# Side-chain swaps in a nanobody against a DUF695 protein

The target is a DUF695 domain-containing protein from Flavobacteriales.

Target sequence: MGLLSFFKSNKEDLDWDTIRSTEGVYPPNSITILMTETETGKPATGWLDLAYKDYPYKKYCPYNLQFSVEIDDSGSEELDMGTIEDYFKDLLKKECVVHVVARVATDFGMIMDMYIDNPEFAQATLMDLNEKEDKWIEFGCGFKYDPKWKEYRRIASLVG

Starting nanobody, numbered sequentially along the chain: QVQLQESGGGLVQAGGSLRLSCAASGRTRSIKVMGWFRQAPGKEREFVAAINLNGGSTKYVDSVKGRFTISRDNSKNTVYLEMNSLKPEDTAVYYCGAGFFWSSLYLGEYSVFYWGQGTQVTVSS

All structures and effects described here came from computation, and none was measured experimentally.

## 1. W102K

With W102K in CDR3, predicted affinity decreased sharply. The binder's Trp102 had only grazed the target's loop residue Glu39, yet the lysine variant could not be placed reliably. So little contact does not explain the loss, though the ring may have supported the shape of CDR3.

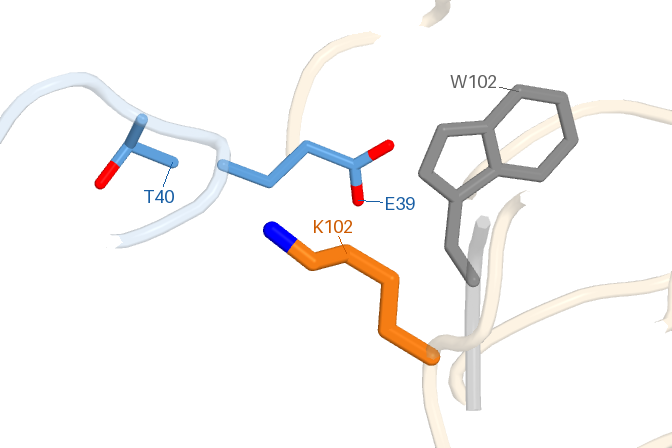
W102K overlaid on the parent's pose near Glu39 and Thr40, with the old side chain gray, the new one orange and target residues blue. These views use one predicted model apiece and draw its polar contacts as dashes; the description keeps to bonds found in a majority of the models.

## 2. Y106W

The CDR3 swap Y106W scored below the parent sequence. Tyr106 had hydrogen-bonded to the target's Asn64 and lain against it and the other strand residues Gln66, Gly142, Phe143 and Lys144. Tryptophan reached Glu151 but lost the hydrogen bond and the contacts with Gly142 and Phe143, suggesting a poorer fit for the larger ring.

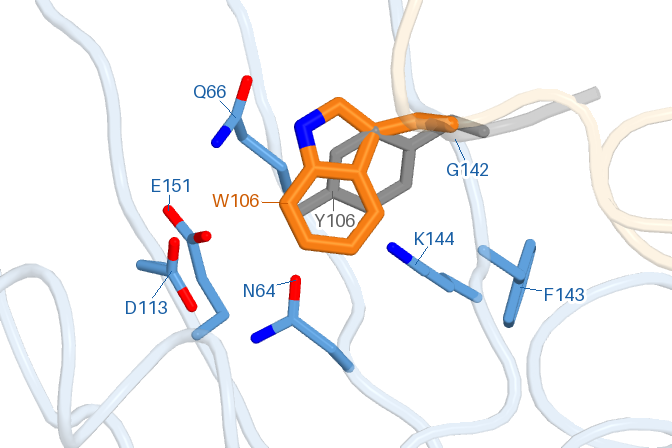
Y106W among the target's Asn64, Gln66, Gly142, Phe143, Lys144 and Glu151.

## 3. F100L

F100L, also in CDR3, was computed to be favorable and entered the parent sequence. Phenylalanine had touched the target's Asn130 and Gly140, whereas leucine touched Asn130 and Phe139. A smaller, branched hydrophobic group may settle better between this helix and strand, even though the binder's Phe113 lost contact with Gln123 and Cys141.

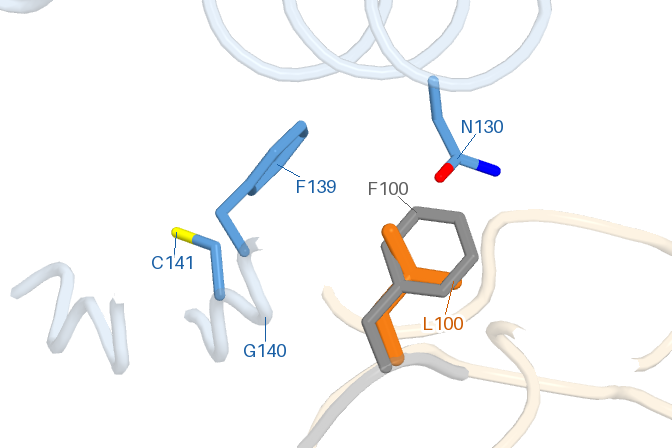
F100L beside the target's Asn130, Phe139, Gly140 and Cys141.

## 4. Y106N

Y106N scored far below the parent sequence. Tyrosine's hydrogen bond and broad contact with the target's strands gave way to a slight brush with Lys144. Elsewhere, the binder's Phe113 regained its lost contacts while Leu100 left Phe139. Asparagine can hydrogen-bond, but was probably too short to cover this surface.

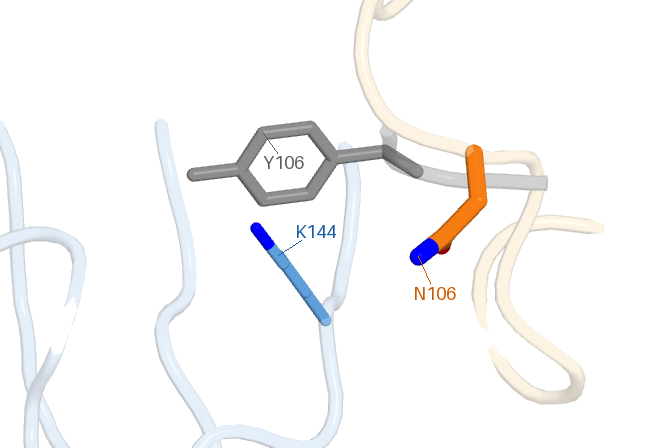
Y106N near the target's Lys144, with the old binder overlaid on the new pose.

## 5. F113Y

Predicted affinity decreased steeply with F113Y. The binder's Phe113, in CDR3, had nestled against the target's Leu126, Met127 and Phe143, and the variant had no dependable binding arrangement. The added hydroxyl likely suited this hydrophobic patch poorly, since burying a polar group without a partner is costly.

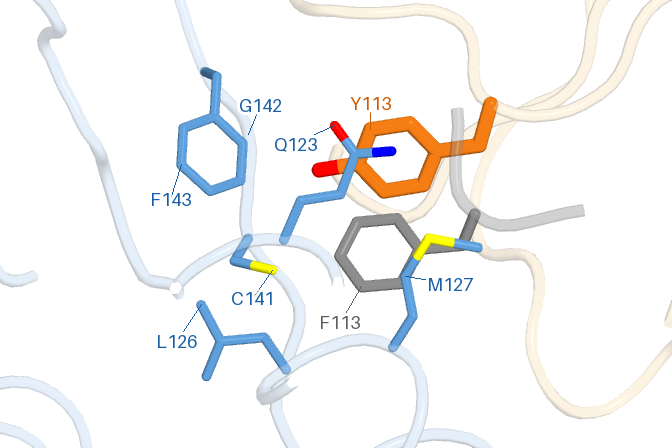
F113Y by the target's Leu126, Met127 and Phe143.

## 6. S111I

S111I was computed to be strongly unfavorable. Ser111 in CDR3 had hydrogen-bonded to the backbone of the target's Phe143, and the variant's placement was uncertain. Isoleucine's side chain cannot make that bond, and its bulk may have crowded the strand.

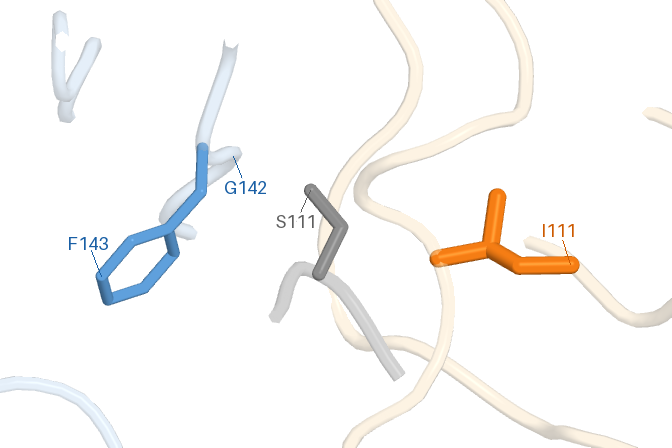
S111I overlaid on the parent's pose, next to the target's Gly142 and Phe143.

## 7. F101Y

Predicted affinity increased with the CDR3 swap F101Y, which was carried forward. The ring kept its contacts with the target's Gln66, Ser68, Gly140, Cys141 and Gly142, where the glycines leave room for a flat side chain. Tyrosine added a hydrogen bond to Gln66, as did the binder's Tyr106. Here, apparently, the extra hydroxyl had a polar partner within reach.

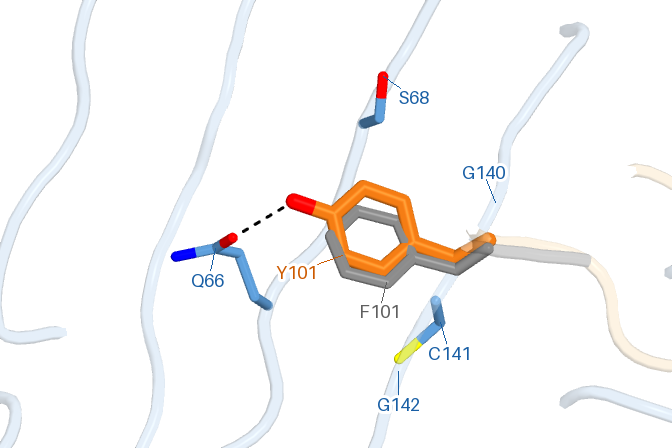
F101Y over the target's Gln66, Ser68, Gly140, Cys141 and Gly142.

## 8. S30F+Y101N+S103G+Y106T

S30F+Y101N+S103G+Y106T scored far below the parent sequence. In CDR1, Phe30 traded serine's hydrogen bond to the target's Asn130 for contacts with Glu70, Glu138, Phe139 and Gly140. Asn101 touched Gly142 and made a backbone hydrogen bond with Cys141, Thr106 only skimmed Phe143, and position 103 stayed marginal. Removing both tyrosines, with their bonds to Gln66, was a plausible cause, but no swap was isolated.

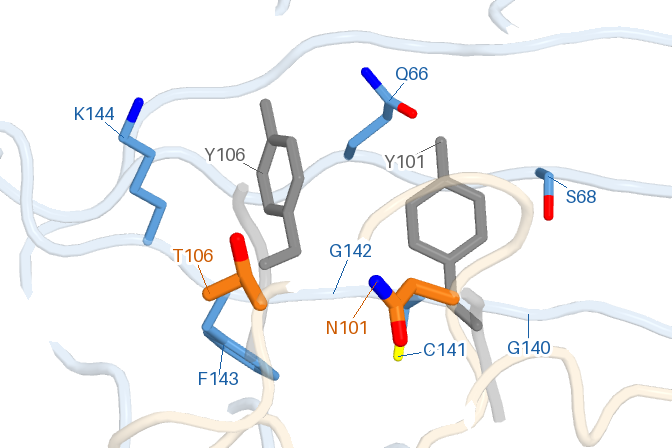
Y101N and Y106T facing the target's Gln66, Ser68 and Gly140 through Lys144.

## 9. N54S+S103N+L105D+G108D

N54S+S103N+L105D+G108D left predicted affinity about unchanged and was not kept. Position 54 in CDR2 had no lasting target contact either way. In CDR3, Asn103 reached the target's Lys144, Asp105 formed a salt bridge with it, and Asp108 leaned against Phe143. The binder's Phe113 exchanged Phe143 for Cys141, which may have offset these gains.

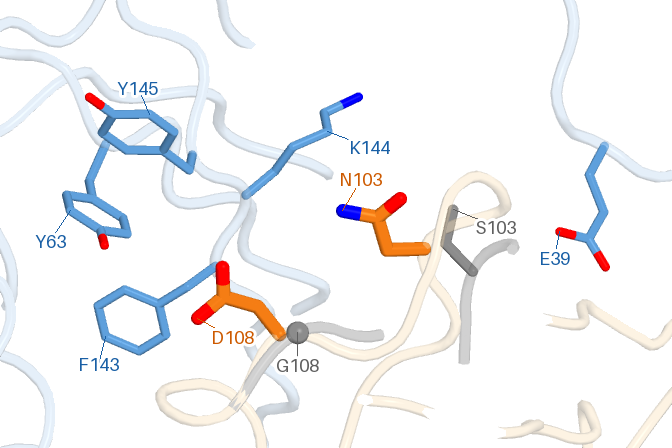
G108D and S103N near the target's Glu39, Phe143 and Lys144.

## 10. N52S+L105D+G108D+V112F

N52S+L105D+G108D+V112F scored above the parent sequence and replaced it. Asp108 rested against the target's Phe143, which glycine had hardly reached, and the binder's Tyr114 gained contact with Met127. Ser52 in CDR2 made no persistent contact, Asp105 only brushed Lys144, and Phe112 kept valine's backbone hydrogen bond to Gln123. Both aspartates had also appeared in the preceding, neutral variant, and no single swap could be credited.

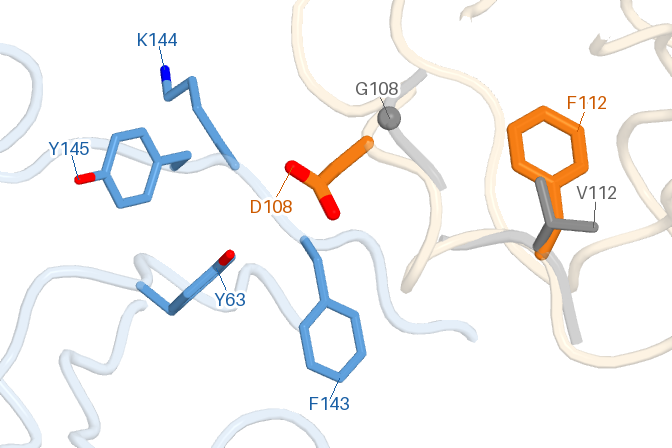
G108D and V112F with the target's Tyr63, Phe143, Lys144 and Tyr145.

## 11. S30F+Y106F+S111N+F112A

A large decrease in predicted affinity followed S30F+Y106F+S111N+F112A, and the model could not settle on a complex. The swaps removed the Tyr106 hydroxyl, when that residue had been hydrogen-bonding to the target's Asn64, Gln66 and Lys144. They also replaced the serines bonded to Asn130 and Phe143 and shrank residue 112. Lost polar contacts may have mattered, but their shares could not be separated.

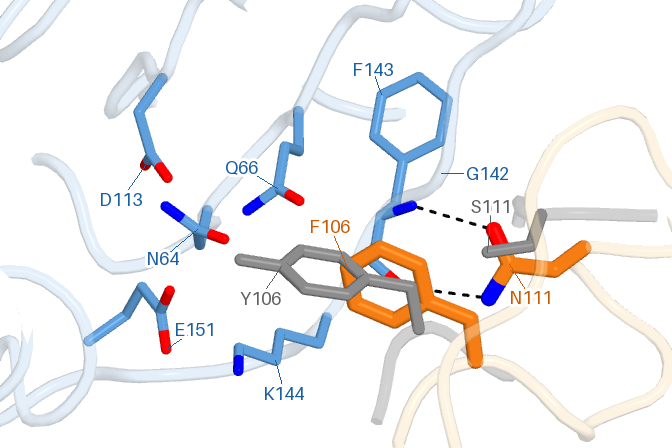
Y106F and S111N near the target's Asn64, Gln66, Phe143 and Lys144.

## 12. R27Y

The CDR1 swap R27Y was computed to be neutral, so the parent sequence stayed. Arginine's hydrogen bond to the backbone of the target's Glu131 gave way to glancing contacts with Asn130 and Lys135, suggesting that this bond contributed little.

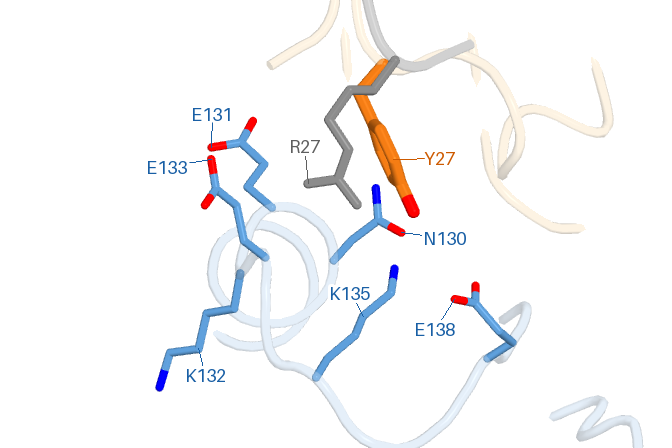
R27Y beside the target's Asn130, Glu131 and Lys135.

## 13. R27D+L100F+Y106R+Y114N

Predicted affinity decreased with R27D+L100F+Y106R+Y114N. Arg106 kept a hydrogen bond to the target's Asn64 and formed salt bridges with its Asp113 and Glu151, but lost the bonds to Gln66 and Lys144. Phe100 added contact with Gly140 and Cys141, while Asp27 and Asn114 disengaged, giving up Tyr114's hold on Met127, Asn130 and Glu131. The binder's Asp105 also came near the like-charged Glu151. The new salt bridges evidently could not compensate for the combined changes.

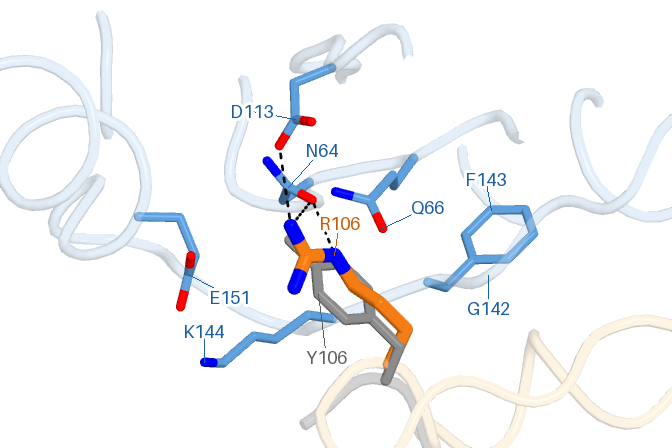
Y106R among the target's Asn64, Gln66, Asp113 and Glu151.

## 14. S103M

S103M scored level with the parent sequence and was set aside. Methionine lay against the target's Glu39, which serine had only grazed, and the binder's Tyr110 gained a hydrogen bond to Glu120. A nonpolar chain beside a charged loop residue probably offered little.

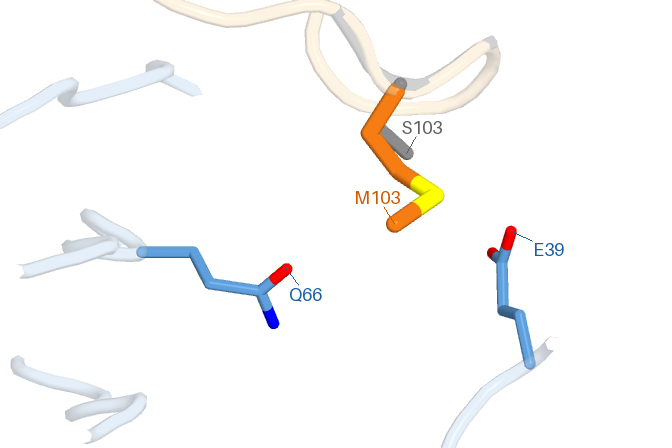
S103M near the target's Glu39 and Gln66.

## 15. S103R

Predicted affinity stayed about the same with S103R, which was not adopted. Arginine hydrogen-bonded to the target's Gln66 and paired with Glu151, while the binder's Arg29 and Asp105 gained salt bridges to Glu138 and Lys144. Repulsion from the target's nearby Arg154, and the cost of stripping water from charges, may have cancelled the benefit.

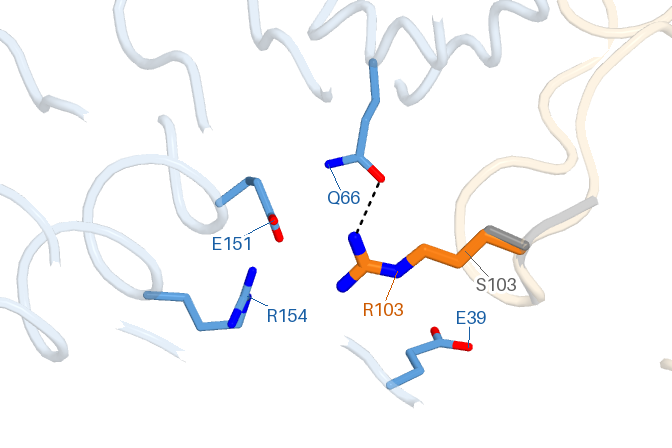
S103R with the target's Glu39, Gln66, Glu151 and Arg154.

## What this target wants from a binder

The best design came from variant 10 and carried N52S+F100L+F101Y+L105D+G108D+V112F. It scored far above the starting nanobody, with a confidently modelled interface.

Final sequence: QVQLQESGGGLVQAGGSLRLSCAASGRTRSIKVMGWFRQAPGKEREFVAAISLNGGSTKYVDSVKGRFTISRDNSKNTVYLEMNSLKPEDTAVYYCGAGLYWSSDYLDEYSFFYWGQGTQVTVSS

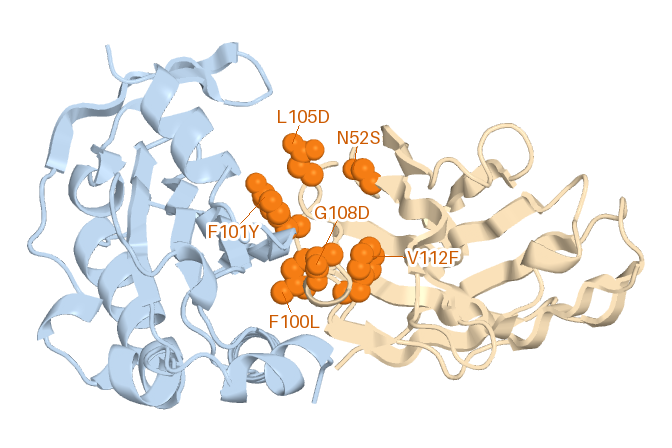
The final complex, with the target pale blue, the binder pale orange and side chains that differ from the start as orange spheres.

The predictions favored a CDR3 that covered the target's strands and adjoining helix with well-fitted rings. Tyrosines at binder positions 101 and 106 combined flat contact with hydrogen bonds to the target's Gln66 and, for 106, Asn64 and Lys144. Phenylalanine at 113 suited the hydrophobic patch of Leu126, Met127 and Phe143, leucine was preferred at 100, and a small serine at 111 bonded to the Phe143 backbone. The binder's Tyr110, never varied, and Tyr114, changed only in combination, lined the helix.

The predictions argued against enlarging or shortening residue 106, adding a hydroxyl at 113, placing a bulky hydrophobe at 111, or swapping Trp102 for lysine. Positions 27 and 103 tolerated their single swaps without gain, and no variant that added salt bridges increased predicted affinity.